Mutations in a nanobody directed at a Salmonella enterica DUF2635 domain-containing protein

Target, the DUF2635 domain-containing protein (possibly one domain of it): MKTLFIKPAPGCAVRDPDTLEFLQPGGEEKPFTSYWCRRLDDGDVVEFDPNATTAPAKPPKNAVVTAADVEKDA

Starting binder, a 122-residue nanobody: QVQLQESGGGLVQAGGSLRLSCAASGTTLIIDLMGWYRQAPGKEREFVATIEYDGSTRYADSVKGRFTISRDNAKNTVYLQMNSLKPEDTAVYYCAVLILRRGPYRYLDAYWGQGTQVTVSS

Computed backbone of the complex, before any changes:
Amino acid sequence: MKTLFIKPAPGCAVRDPDTLEFLQPGGEEKPFTSYWCRRLDDGDVVEFDPNATTAPAKPPKNAVVTAADVEKDA
Amino acid sequence: QVQLQESGGGLVQAGGSLRLSCAASGTTLIIDLMGWYRQAPGKEREFVATIEYDGSTRYADSVKGRFTISRDNAKNTVYLQMNSLKPEDTAVYYCAVLILRRGPYRYLDAYWGQGTQVTVSS
Repeated sequence: MKTLFIKPAPGCAVRDPDTLEFLQPGGEEKPFTSYWCRRLDDGDVVEFDPNATTAPAKPPKNAVVTAADVEKDA
Repeated sequence: QVQLQESGGGLVQAGGSLRLSCAASGTTLIIDLMGWYRQAPGKEREFVATIEYDGSTRYADSVKGRFTISRDNAKNTVYLQMNSLKPEDTAVYYCAVLILRRGPYRYLDAYWGQGTQVTVSS
């Protein structure tokens, strides 16, 4: 039940082994597994604070200043 | 260039066993992860089991205790031993691999096999 909040390190593209889809650049919550630990140890991903998004410490990767849509119903 | 060939599927009665194989060719790079995924008619493809180069394994809850994944690193081949099969295990089973590529950037390439049919009759 342990989880990690991780995002790709700069210059890295990492896939989720359950889906084989790319990890989103802004990061995701993933289970604490040997795969994700190895990605951390190798420097392919970094941990992030999921609660640090509203202060302008750094803009998010997709920081258009408006709340540009998360994909709406198609 | 990377090619995956699955084999071992077929028709089996409930309670029976099958062993799937998947051989990867066309690369000299180390295959970081090999895995099995399945898709039943009308359903989304789902994770079944994965095995990392060091032998670490992970299973979907629905198959734990019944399926065993293994790999032979010298042959770049992954196996799935499926025991105590149920009709709900009926699906096309796909092999997939992740290969770590290095250049100015690091990335994990994914490759998929064409799939092998497993049918479990009651």

The site comprised a largely loop-like stretch of the target from G11 to L20 and a helical region carrying S34, Y35, R38 and R39, with D44 just beyond. In the starting design, the binder's CDR3 formed backbone hydrogen bonds with target G11, A13 and R15. Binder E52 and D54 in CDR2 paired with target R38, and binder L33 in CDR1 lay against target Y35. Framework residues Y37, F47 and W112 covered target P17, D18 and L20.

All structures and effects on binding described here were computed by a prediction model, not measured in a laboratory. Residues are numbered sequentially along each chain, without an antibody numbering scheme. Mutations were always in the binder, and each mutant was compared with its parent, the best design up to that point.

Mutant 1. Three CDR3 residues were changed together: Y to Q at position 105, R to N at position 106 and L to A at position 108. Y105 had rested on target G11. R106 had made backbone hydrogen bonds with target G11 and A13, touched C12 and formed a salt bridge with D44, while L108 had bonded through its backbone to A13 and R15 and packed against V14. Predicted affinity increased, and this mutant became the parent. Q105 stayed on G11, N106 kept the A13 bond and hydrogen-bonded to D44, and A108 kept both backbone bonds while lying against R15. The pose shifted: binder L33 reached target P17, binder D32 lost its salt bridge with target R39, and binder R102 paired with target D42, although close to the like-charged R39. Smaller side chains may have let the loop settle better, but no single mutation could be credited.

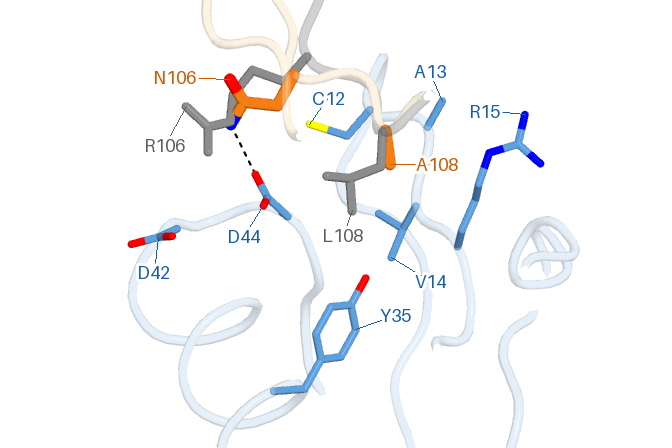
R to N at position 106 and L to A at position 108 near target A13, R15 and D44, with old side chains in gray, new ones in orange and target residues in blue. Here and below, any dashes link polar atoms that lie close in one sampled model; the description keeps to bonds found in a majority of the models.

Mutant 2. The mutation was S to R at position 56 in CDR2, where the serine only grazed target S34 and R38. Predicted affinity was essentially unchanged, and the parent was kept. R56 packed against S34 but brought its positive charge close to R38, so added contact and repulsion may have offset each other. Alternatively, this peripheral position mattered little.

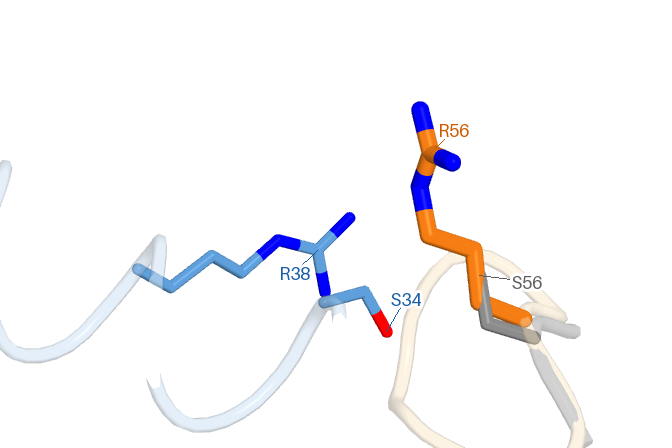
S to R at position 56, with target S34 and R38.

Mutant 3. In CDR3, the mutation was D to P at position 109, a residue in only marginal contact with target R15. Computed binding went down sharply, and the mutation was discarded. The model could not place this mutant with confidence, so no new contacts could be assigned. Proline restricts the backbone and lacks an amide hydrogen, and it may have distorted the segment that aligned neighbouring A108 with the target.

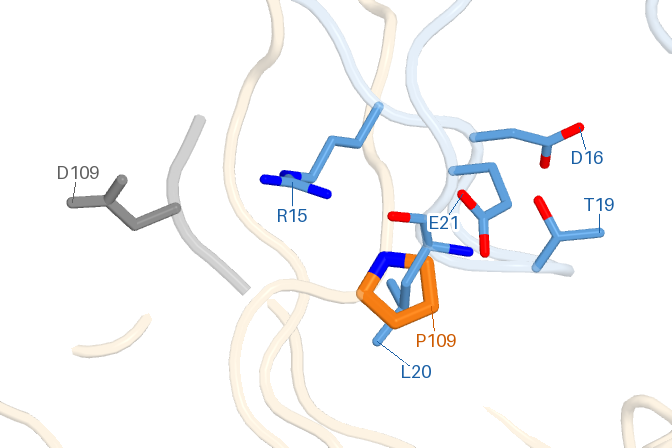
D to P at position 109, with the mutant laid onto the parent's pose near target R15, D16 and L20.

Mutant 4. This mutant combined L to Y at position 98, Y to F at position 107 and A to S at position 110, all in CDR3. In the parent, L98 touched target R15, Y107 lay on A13 and F22, and A110 sat against R15 and L20. The mutant was predicted to bind far more weakly and was not carried forward. No reliable pose emerged. A bulky tyrosine at 98 or a polar serine at 110 might have disturbed the packing around target R15 and L20, but the three effects could not be separated.

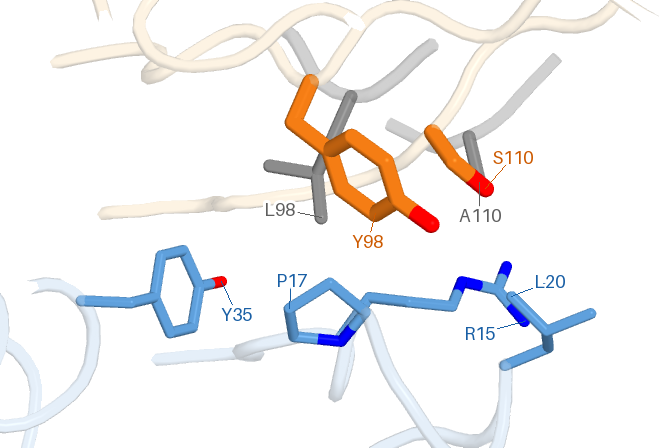
L to Y at position 98 and A to S at position 110, with target R15, P17, L20 and Y35.

Mutant 5. The mutation was T to W at position 50 in CDR2, where the threonine scarcely reached target P17. Computed binding stayed about level, and the parent remained in place. W50 packed against target P17 and Y35 and formed a hydrogen bond with D18. There was evidently room for a large ring, but the contacts did not explain why it brought no gain.

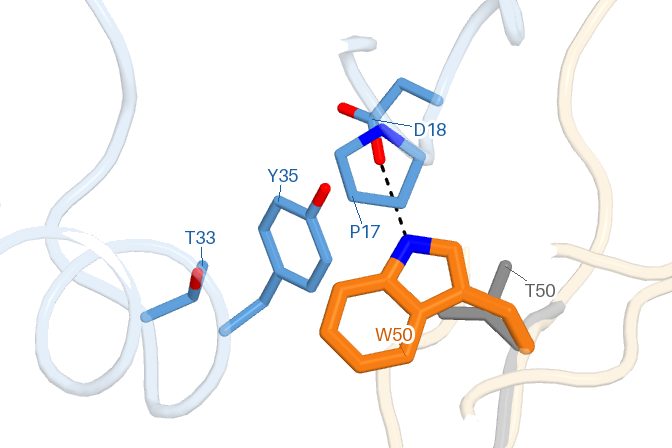
T to W at position 50 near target P17, D18 and Y35, with the parent laid onto the mutant's pose.

Mutant 6. In CDR1, the mutation was L to P at position 33, whose leucine lay against target P17 and Y35. Predicted affinity was much lower, and the leucine was retained. P33 touched the same residues, and binder D32 even gained a salt bridge with target R38, so the contacts did not account for the loss. The short proline ring may have filled the space less well or strained the CDR1 backbone.

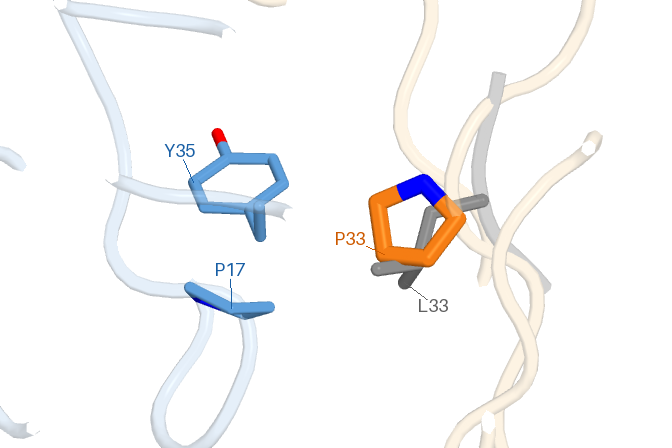
L to P at position 33, with target P17 and Y35.

Mutant 7. The mutation was L to F at position 100 in CDR3, where the leucine lightly brushed target R39. The mutant was predicted to bind about as tightly as the parent and did not replace it. F100 packed against target Y35 and R39, and the pose shifted. Binder N106 gained a backbone bond with target G11 but lost its hydrogen bond to D44, and binder Y107 left target F22. The ring's new contacts may have been cancelled by these losses along the loop.

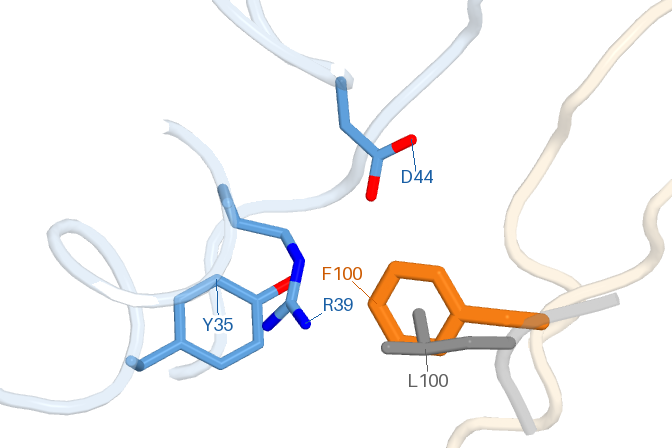
L to F at position 100, with target Y35, R39 and D44.

Mutant 8. Further along CDR3, the mutation was Y to L at position 107, where the tyrosine covered target A13 and F22. Predicted affinity hardly moved, and the tyrosine stayed. L107 made only slight contact with A13. Binder Q105 came away from target G11, while binder N106 gained a backbone bond to that glycine. The aromatic contact with F22 thus appeared dispensable.

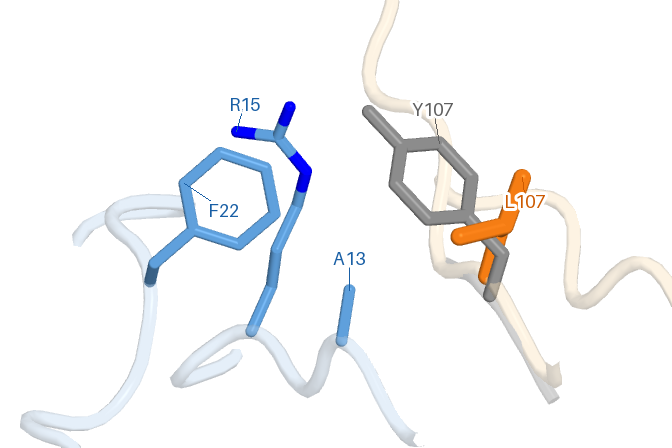
Y to L at position 107, with target A13, R15 and F22.

Mutant 9. The mutation was L to I at position 98 in CDR3, where the parent's leucine packed against target R15. Computed binding went up, and this mutant became the new parent. I98 lay against target P17, L20 and Y35, and binder A96 also came into contact with L20. Isoleucine has the size of leucine but branches nearer the backbone, a shape that probably fitted this nonpolar patch better.

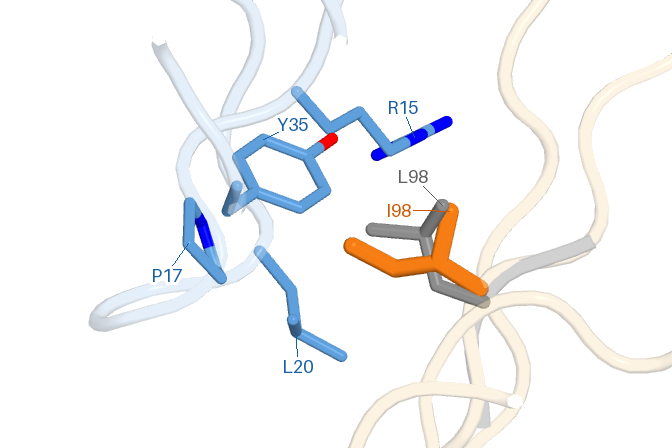
L to I at position 98, with target R15, P17, L20 and Y35.

Mutant 10. The mutation was Y to M at position 107, where the tyrosine still rested on target A13 and F22. The mutant was comparable to the parent by the score and was set aside. M107 kept the contact with A13 but not with F22. As with leucine, this suggested that a nonaromatic hydrophobic side chain was sufficient here.

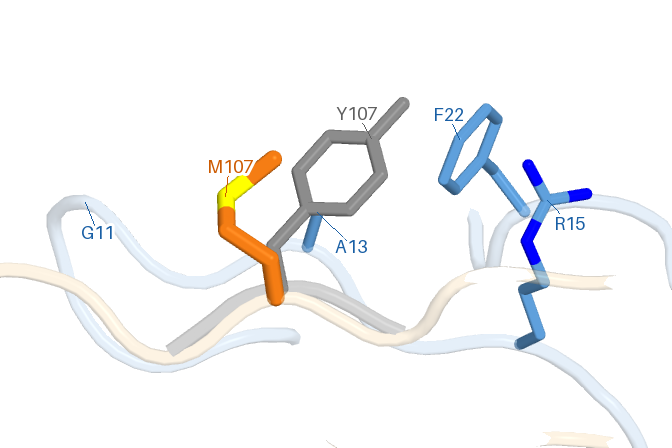
Y to M at position 107, with target A13, R15 and F22.

Mutant 11. In CDR2, the mutation was S to M at position 56, whose serine lay at the fringe of target S34 and R38. No appreciable change in affinity was predicted, and the parent stood. Despite its length, M56 only skimmed S34, apparently finding no surface against which to bury itself.

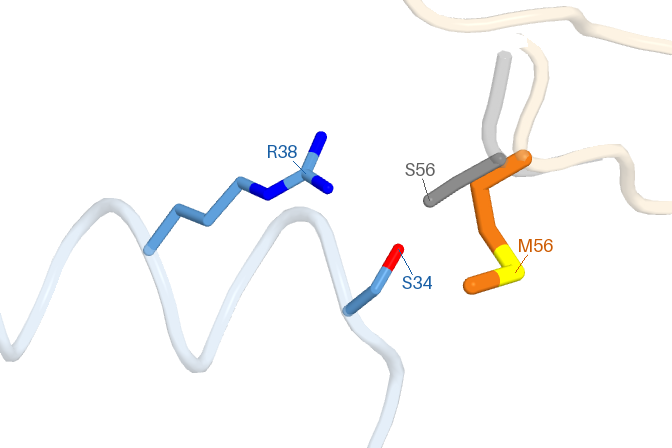
S to M at position 56, with target S34 and R38.

Mutant 12. The mutation was A to R at position 108 in CDR3. The alanine made backbone hydrogen bonds with target A13 and R15 and nestled against V14 and R15. Predicted affinity decreased steeply, and the alanine was kept. R108 preserved the backbone bonds and formed salt bridges with target D42 and D44, but it also pressed against the positively charged R39. Binder I98 lost contact with target P17, and binder E52 no longer packed on S34. Repulsion and crowding probably outweighed the new salt bridges.

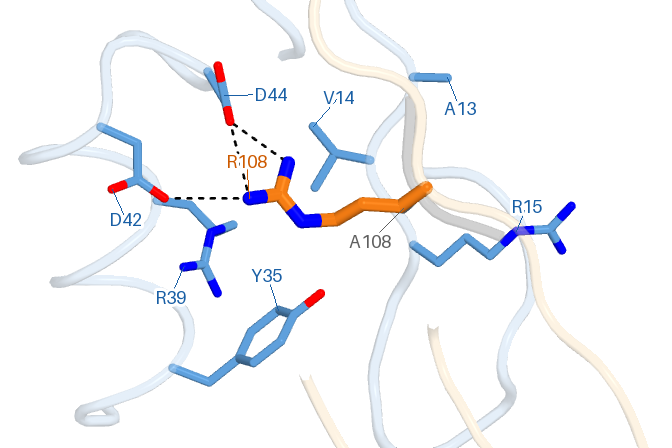
A to R at position 108, with target A13, R15, R39, D42 and D44.

Mutant 13. The mutation was R to L at position 58 in CDR2, where the arginine formed a salt bridge with target D18 and lay against T33. The mutant was predicted to bind more weakly and was dropped. L58 had only a glancing contact with T33 and could not pair with D18. Loss of that charge pair was the likeliest cause.

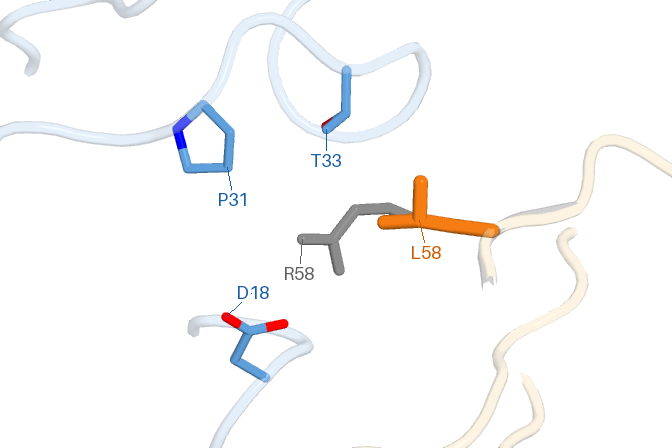
R to L at position 58, with target D18, P31 and T33.

Mutant 14. In CDR3, the mutation was L to I at position 100, where the leucine was in slight contact with target R39. Predicted affinity was higher, and this mutant took over as parent. I100 packed against R39, presumably along the nonpolar part of its side chain. Phenylalanine had also reached R39, in an earlier parent, so the advantage of isoleucine may have been that it did so without displacing other contacts.

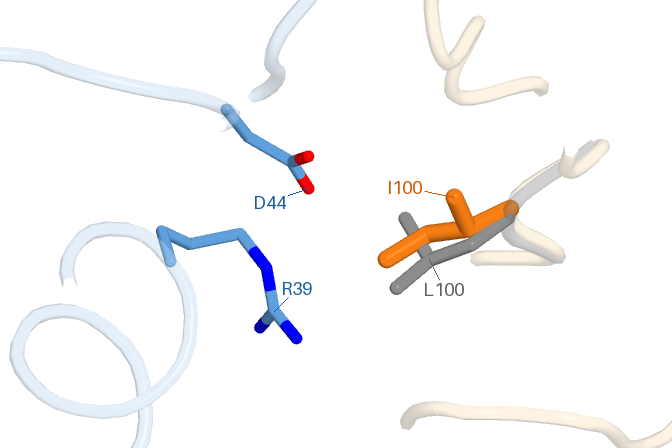
L to I at position 100, with target R39 and D44.

Mutant 15. The mutation was L to F at position 33 in CDR1, where the leucine still contacted target P17 and Y35. This mutant was inferior by the score, and the parent was unchanged. F33 touched the same residues, leaving no explanation in the contacts alone. Together with the proline result, it suggested a space better matched to leucine than to either ring.

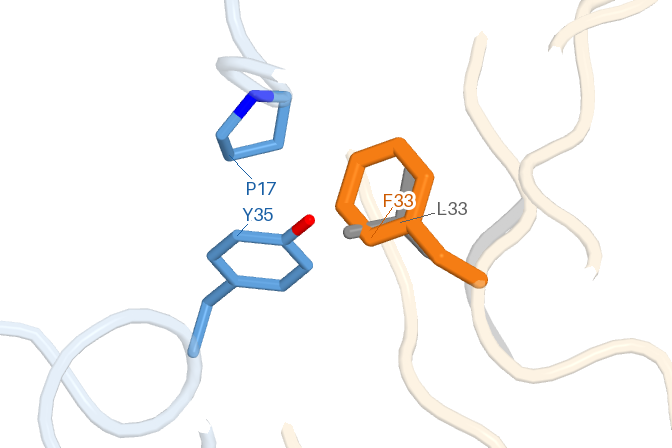
L to F at position 33, with target P17 and Y35.

Mutant 16. The mutation was S to L at position 56 in CDR2, beside target S34 and R38, which the serine touched only faintly. Predicted affinity remained much the same, and the serine was retained. L56 was no more engaged with either residue. Since arginine and methionine had also made little difference, the position probably lay too near the edge of the interface to contribute.

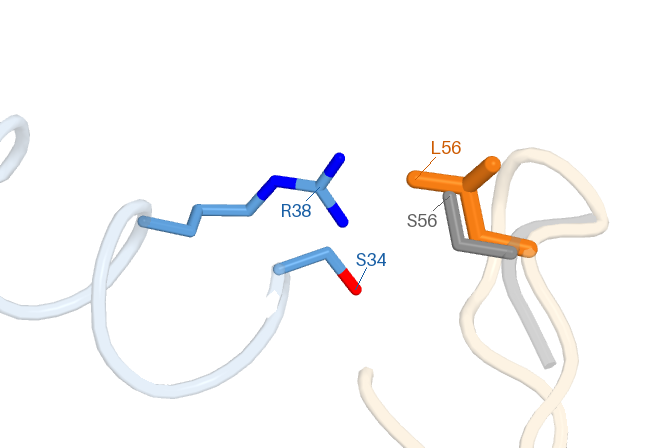
S to L at position 56, with target S34 and R38.

The best design overall was mutant 14, which had a confidently modelled interface and was predicted to bind far more tightly than the starting nanobody. It carried L to I at positions 98 and 100, Y to Q at position 105, R to N at position 106 and L to A at position 108.

Final sequence: QVQLQESGGGLVQAGGSLRLSCAASGTTLIIDLMGWYRQAPGKEREFVATIEYDGSTRYADSVKGRFTISRDNAKNTVYLQMNSLKPEDTAVYYCAVIIIRRGPQNYADAYWGQGTQVTVSS

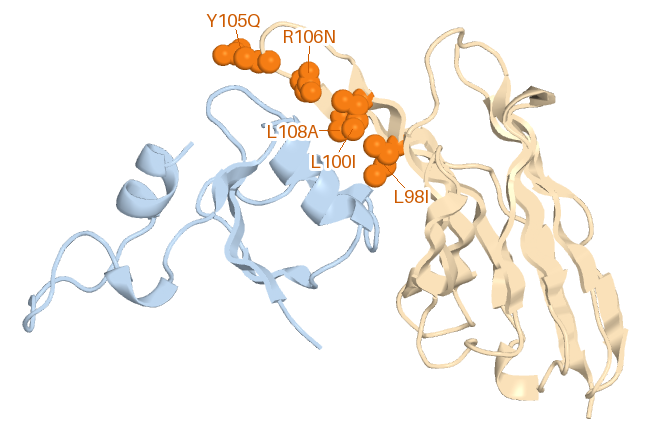
The final complex, with the target in pale blue, the binder in pale orange and the side chains that differ from the starting design as orange spheres.

For this target, the predictions favored a CDR3 backbone bonded to target A13 and R15 through binder positions 106 and 108, with a small alanine at 108 and an asparagine at 106 reaching D44, although these two were introduced only as part of a group. They favored medium-sized aliphatic side chains over target P17, L20 and Y35, namely leucine at binder position 33 and isoleucine at 98, and another isoleucine at 100 against target R39. An arginine at binder position 58 was preferred opposite target D18. Binder E52 and D54 opposite target R38, and framework Y37, F47 and W112 over P17, D18 and L20, persisted in the interface but were never varied.

Binder positions 50, 56 and 107 tolerated the substitutions tried without predicted gain. The predictions argued against proline at 33 or 109, phenylalanine at 33, arginine at 108 beside target R39, and the combination of tyrosine at 98, phenylalanine at 107 and serine at 110. On the whole, they favored a close fit of shape over added bulk or extra salt bridges.